# Designing a minibinder for a Soboliphyme baturini bromodomain protein

The target is a bromodomain-containing protein from Soboliphyme baturini, possibly just one domain of it. The site combines its N-terminal strand with a neighboring helical surface. All structures and binding changes here come from a computational model, not from experiments.

Target sequence: MVVRPRTEFLLNVVDSLAKKDDLNVFAQPVLEQEVPGYHRIIKKPIDLAAMREKILNFECRSLVSLEQDFMLMISNCLKFNRKNPYYYKYGLRMKEEVGLFC

Starting binder, 92 residues: MEELIEEALEEIKEVADEKIVELFAAVFKEIAKEYDGEEAEEKIKRILKVLLGMEENGQYDELDYIYRAGESKNSIEIVIAILLNYEEEDED

The predicted pose of the binder on its target:
């Protein structure tokens, strides 16, 4: 017997993360046209919309999987913005506010 | 209610160490405090079924996640919320 979190519960967790993302930095995929050079630096992009899609498609079916994607998302932010103190600190704040999932 | 909790903890002892048993003693005690008897019993049985299902099915990463959540601030309420939102997956 396999037990899994309800799809609605996982979506609610993503929505909670979205509420903490005040500037919508993580809301949608980063477009290369809008941020030239992004995909040269970030090889595994992930965003909140993609996380919702993975839940709806049953590609993300656990809190462990969701946590992994969130940590990847934050890591991408910190890596790309290494020399931008404003967005680097923003990424650290997001990590801290969601640390209760870890 | 005390007998149900003791029985549930004995089942958990068969598959988990002392630290985990202590976590679920606190979880079940909190449920018994917050809910009426019949509702509390239903929730305790549901949580026990989820935990034993995870163990039986080898879902050890998820068990680890639950145990780590149990070490956090306000941990009891968080563990209850998580486990009450698990359900059996349909077999195909």
């Amino acid at each position: 017997m396999v037990v899994r979190p309800r799809t609605e519960f996982l979506l609610n967790v993503v929505d909670s993360l979205a509420k903490k993302d005040d500037l919508n930095v993580f809301a949608q995929p980063v477009l290369e046209q809008e941020v030239p050079g992004y995909h040269r630096i970030i090889k595994k992009p992930i965003d909140l919309a993609a996380m919702r899609e993975k839940i709806l498609n049953f590609e993300c079916r656990s809190l462990v999987s969701l946590e992994q994607d969130f940590m990847l998302m934050i890591s991408n932010c910190l890596k790309f913005n290494r020399k931008n103190p404003y967005y680097y600190k923003y990424g650290l704040r997001m990590k801290e506010e969601v640390g209760l999932f870890c | 209610m005390e007998e149900l909790i003791e029985e549930a903890l004995e089942e958990i002892k068969e598959v988990a160490d002392e630290k985990i048993v202590e976590l679920f003693a606190a979880v079940f005690k909190e449920i018994a405090k917050e809910y009426d008897g019949e509702e509390a019993e239903e929730k305790i049985k549901r949580i026990l079924k989820v935990l034993l299902g995870m163990e039986e099915n080898g879902q050890y990463d998820e068990l680890d996640y639950i145990y780590r959540a149990g070490e956090s601030k306000n941990s009891i309420e968080i563990v209850i919320a998580i486990l009450l939102n698990y359900e059996e997956e349909d077999e195909d």

At the start, binder residues 84 to 89 run alongside target V2 to R6, joined by backbone hydrogen bonds. The binder's helix 3 covers target M1 to V3, and its helix 4 rests against target S62, L63, V64 and E67. Each design mutates the current lead and is compared with it. Mutations are always in the binder.

## Helices 3 and 4

The first design combines M54F and A69M. M54, in helix 3, rests on target V3, while A69, in helix 4, has no steady contact. Affinity is estimated to be higher than at the start, making this the current lead. F54 stays on V3, and M69 reaches target L100, which binder Y65 and I82 now also engage. Larger nonpolar side chains probably bury more hydrophobic surface, though the two contributions cannot be separated.

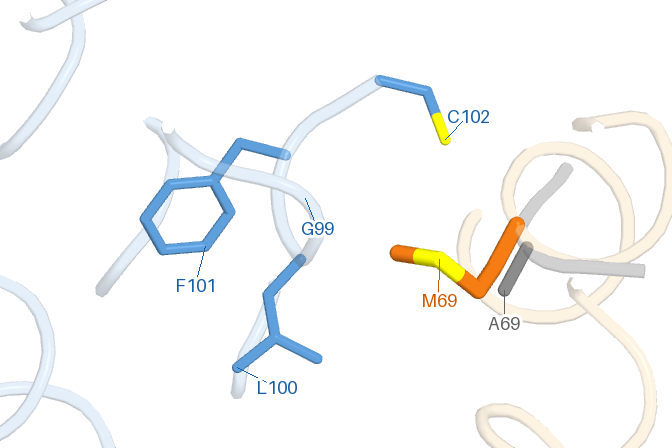
A69M near target L100 and F101, with the old side chain gray, the new one orange and target residues blue. Only one of the repeated predictions is pictured each time, with dashes for its possible hydrogen bonds; the description keeps to bonds found in a majority of the models.

Next come I44Y and Y65L. I44, in helix 3, makes no lasting target contact. Y65, in helix 4, lies against target L63, V64 and E67 and hydrogen-bonds to the L100 backbone. There is reason to expect weaker binding, so the lead stays. L65 keeps L63 and V64 but loses the other contacts, and Y44 gains none. Either mutation could be responsible, since a distant change can disturb the binder's own fold.

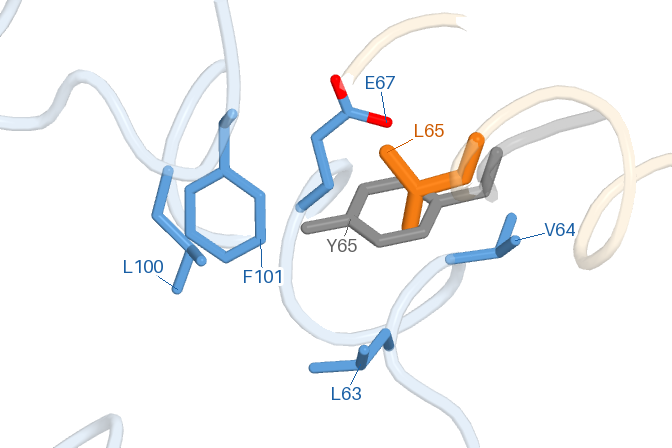
Y65L with target L63, V64, E67 and L100.

## The paired strand and its flanks

E88S and E89Q alter the binder's strand. E88 leans on target M1, while E89 pairs with the V2 backbone and forms a salt bridge with target R61. The modeled complex suggests looser binding, and both are dropped. S88 only grazes the target, and Q89 keeps the backbone pairing without the salt bridge. Binder E62 also lets go of target R4. Removing negative charge beside these arginines may be part of the cost.

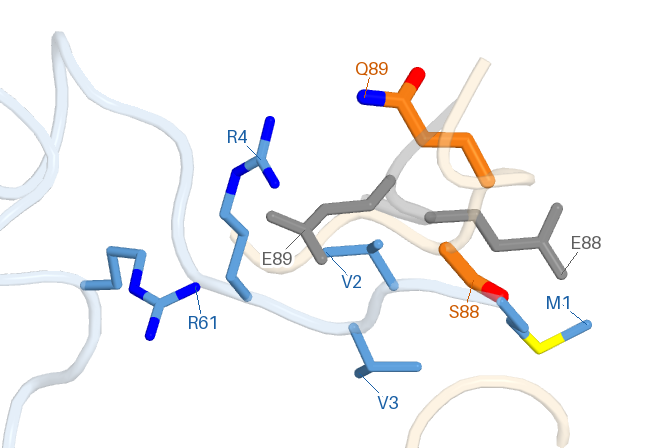
E88S and E89Q beside target M1 to R4 and R61.

The next design carries N57L, I82L and E87H. N57, in helix 3, hydrogen-bonds to the target's M1 backbone. I82, in helix 5, touches target L63 and L100, and E87 pairs with the R4 backbone while lying against R6. The predicted effect on binding is unfavorable, leaving the lead unchanged. L57 cannot make the side-chain hydrogen bond, L82 shifts to target F9, and H87 keeps the pairing but removes an acid between two arginines. Any of these might contribute.

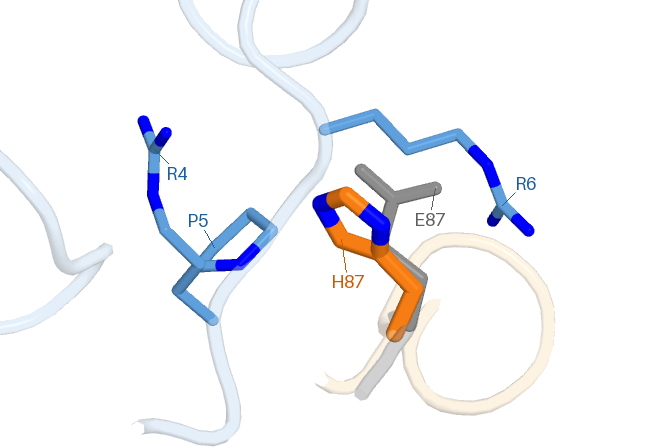
E87H alongside target R4, P5 and R6.

Q59V and D61V sit around the start of helix 4. Q59, in the preceding loop, hydrogen-bonds to the target's V3 backbone, while D61 only brushes target V64. These substitutions are predicted to reduce affinity sharply and are discarded. The model cannot place this binder reliably. Valine has no polar group to replace the Q59 amide, a plausible but unisolated cause.

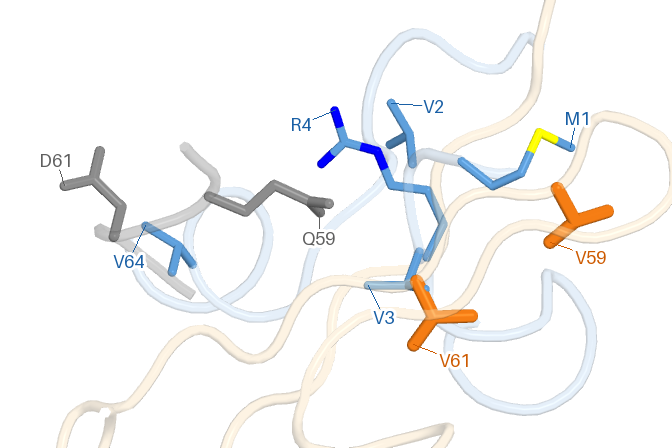
Q59V and D61V, laid onto the earlier design's pose, near target V3 and V64.

E34K changes a helix 2 residue away from the target, and F54M restores methionine where phenylalanine covers target V3. The estimated affinity is lower than the current lead's, so F54 stays. M54 still touches V3, and K34 touches nothing on the target. The aromatic ring may cover valine better, although the accompanying charge reversal clouds the comparison.

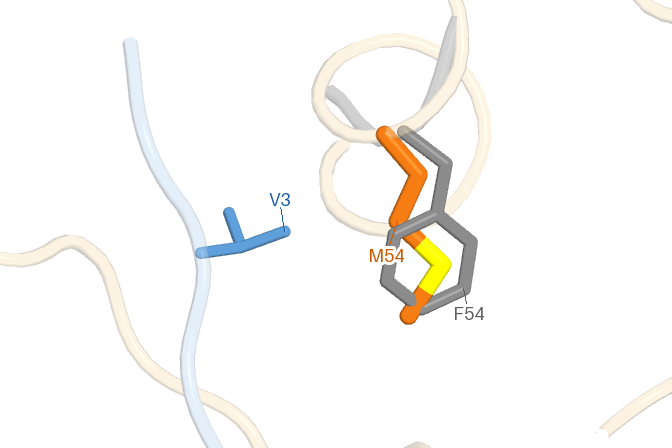
F54M against target V3.

## Around the helix-to-strand junction

Y86W and D90P act at opposite ends of the binder's strand. Y86 nestles against target V3, R4 and P5, whereas D90 just skims M1. Much weaker binding is expected, and the lead stands. No dependable binding pose emerges. Tryptophan may be too large for the tyrosine's space, or proline may distort the strand's exit.

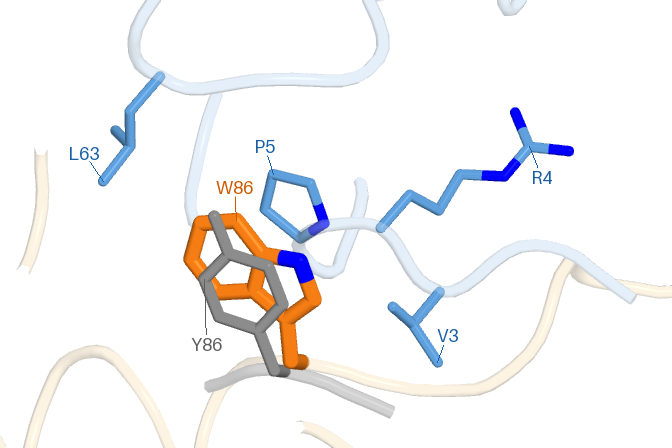
Y86W with target V3, R4, P5 and L63.

N85T and E87L follow. N85, ending helix 5, hydrogen-bonds to target R6 through both backbone and side chain, and touches F9. E87 pairs with target R4 and lies along R6. Modeling suggests a far looser complex, and neither is kept. The binder's placement is again uncertain. Threonine's branching might strain the junction, while leucine offers no charge to complement the arginines.

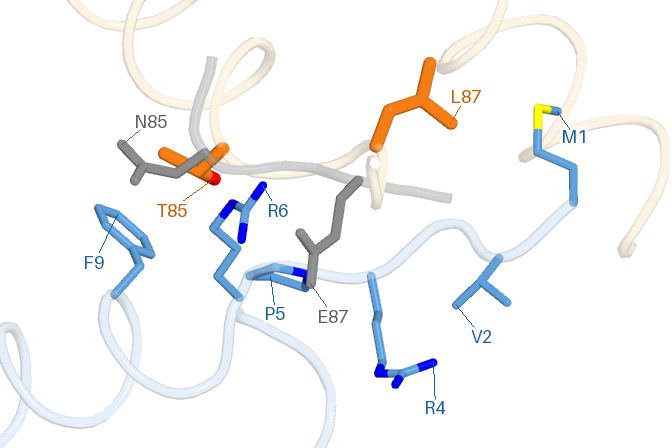
N85T and E87L near target R4, R6 and F9.

Another design joins N57L to N85Y, replacing the asparagines that hydrogen-bond to target M1 and R6, respectively. The computed effect is strongly unfavorable, so the lead holds. L57 touches M1 and V2. Y85 retains the backbone bond and rests on R6 and F9, but both side-chain hydrogen bonds disappear. The earlier N57L design fared less badly, which casts suspicion on the bulky tyrosine without proving it responsible.

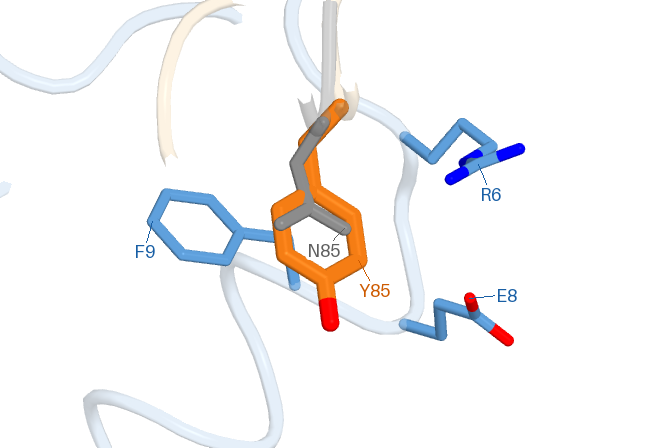
N85Y with target R6, E8 and F9.

## The strand and the binder's tail

D61N, E88W and E89D come together. D61 grazes target V64, E88 touches M1, and E89 bonds to V2 and R61. The substitutions are predicted to reduce affinity and are set aside. N61 remains peripheral, W88 spans target M1 and V3, and the shorter D89 bridges to R4 instead of R61, while binder E62 loses R4. Tryptophan may crowd the strand, but the contacts offer no clear explanation.

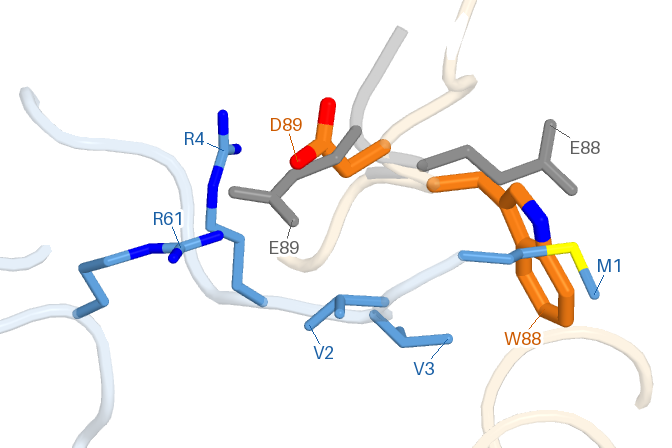
E88W and E89D beside target M1 to R4 and R61.

D90S and E91D change tail residues that scarcely reach target M1. Estimated affinity is close to that of the current lead, which remains in place. Neither new residue makes a steady contact, suggesting that the old side chains contribute little here.

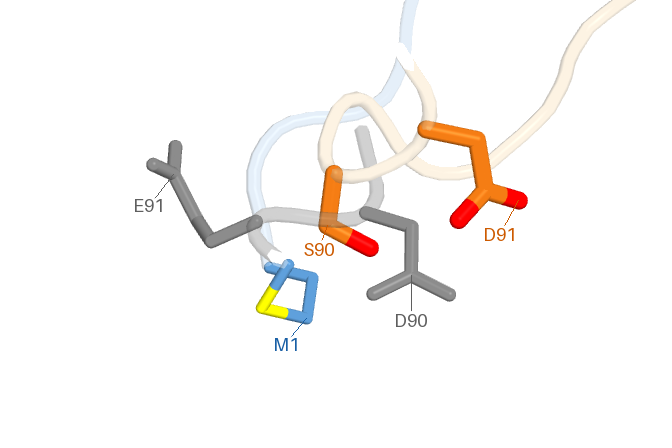
D90S and E91D near target M1.

The next trio is E14K, D61G and E88V. E14, in helix 1, is away from the interface, D61 is at the edge of target V64, and E88 rests on M1. Binding is expected to be neither stronger nor weaker, and the lead is retained. V88 touches both target M1 and V3, but the salt bridges from binder E62 and E89 vanish. Gains and losses may cancel.

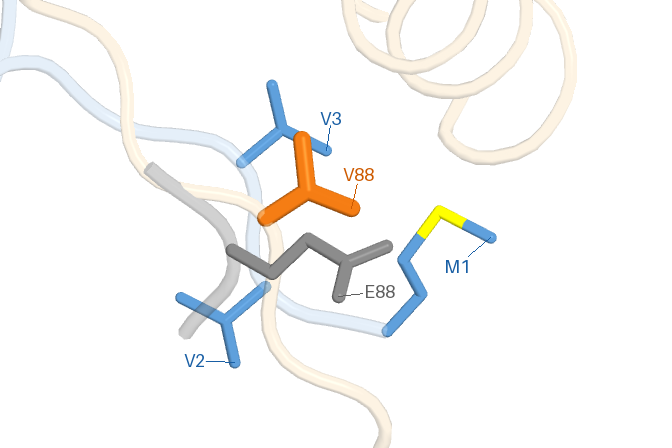
E88V with target M1, V2 and V3.

Y86K and E88Y replace the tyrosine against target V3 to P5 and the glutamate against M1. The model suggests greatly loosened binding, so both are dropped. It finds no convincing arrangement for the pair of proteins. Lysine removes an aromatic surface and brings positive charge near target R4, a likely liability, though Y88 could also interfere.

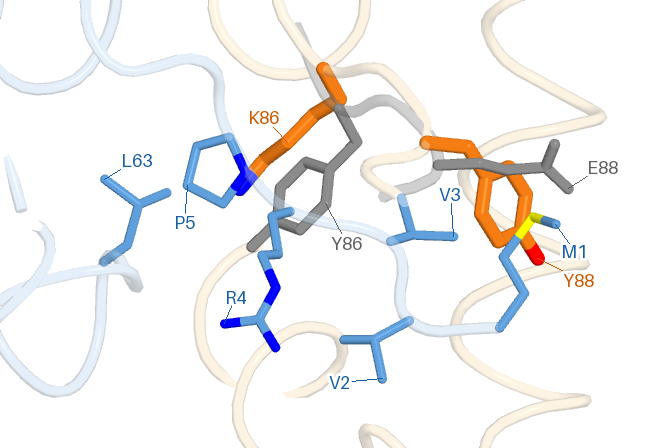
Y86K and E88Y with target M1 to P5 and L63.

## Helix 4 and the surroundings of target V3

Y65L returns, this time with E77D. Y65 contacts target L63, V64, E67 and the L100 backbone, while E77, in helix 5, has no steady target contact. The predicted effect is favorable, and this becomes the current lead. L65 keeps L63, V64 and E67, and D77 stays off the interface. Binder E62 trades its R4 salt bridge for hydrogen bonds to the target's L63 and V64 backbone. A smaller residue at 65 may let helix 4 settle differently. The contrast with the I44Y pairing shows how much companion mutations can matter.

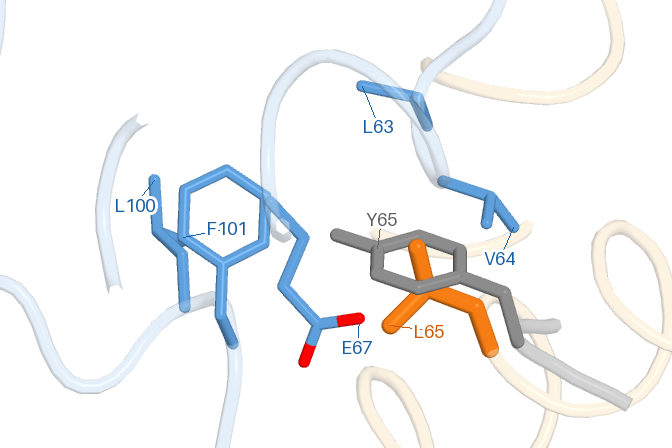
Y65L with target L63, V64, E67 and L100.

E88V is now combined with E18P and A40G. E88 touches target M1, while E18 in helix 2 and A40 in helix 3 lie outside the interface. The substitutions are predicted to enhance affinity, and all three enter the current lead. V88 again covers target M1 and V3, and binder E56 picks up M1. Valine suits both a strand and these nonpolar neighbors. However, its earlier combination was neutral, so P18, G40 or the changed background may share the credit.

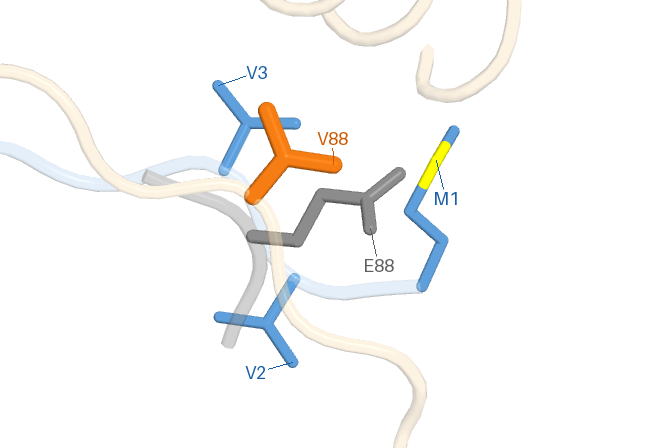
E88V against target M1, V2 and V3.

V50R and Y86H alter a helix 3 residue that grazes target V3 and the strand residue resting on R4 and P5. Affinity is estimated to be far lower, and the lead is kept. Both new side chains reach V3, but the binder shifts, and its E62 loses the hydrogen bond to target L63. Arginine may fit poorly beside nonpolar V3, and histidine may not fill the tyrosine's place.

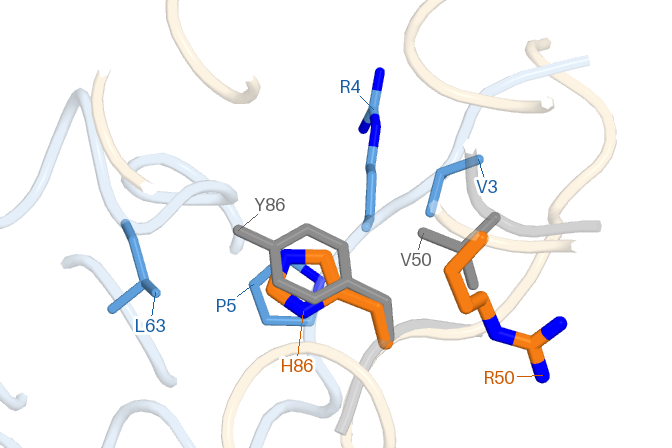
V50R and Y86H with target V3, R4, P5 and L63.

## What this target wants

The best design overall carries E18P, A40G, M54F, Y65L, A69M, E77D and E88V. It is predicted to bind far better than the starting binder, with a confidently modeled interface.

Final binder: MEELIEEALEEIKEVADPKIVELFAAVFKEIAKEYDGEEGEEKIKRILKVLLGFEENGQYDELDLIYRMGESKNSIDIVIAILLNYEVEDED

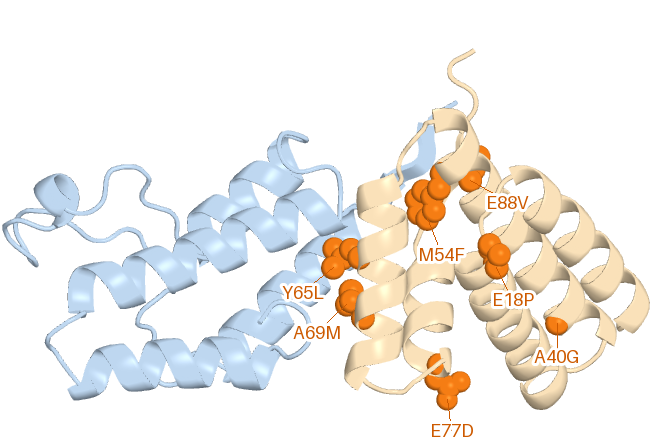
The whole final complex, with the target pale blue, the binder pale orange and side chains that differ from the start as orange spheres.

The predictions favor a binder that extends the target's N-terminal strand, with the backbones of binder N85, E87 and E89 pairing to target R6, R4 and V2. They favor asparagine at binder position 85, tyrosine at 86 against target R4 and P5, and glutamates at 87 and 89 beside the arginines.

Around that strand, the preferred binder side chains are nonpolar: F54 on target V3, V88 on M1 and V3, L65 on L63 and V64, and M69 on L100 and F101. Binder N57, Q59 and E62 supply polar groups that hydrogen-bond to the target's backbone.

The predictions argue against replacing Y86 or N85, swapping N57 or Q59 for nonpolar residues, placing large aromatics at 88, or adding positive charge near target V3 and R4. Each of these was tried alongside other mutations, so they are leanings rather than rules for single residues.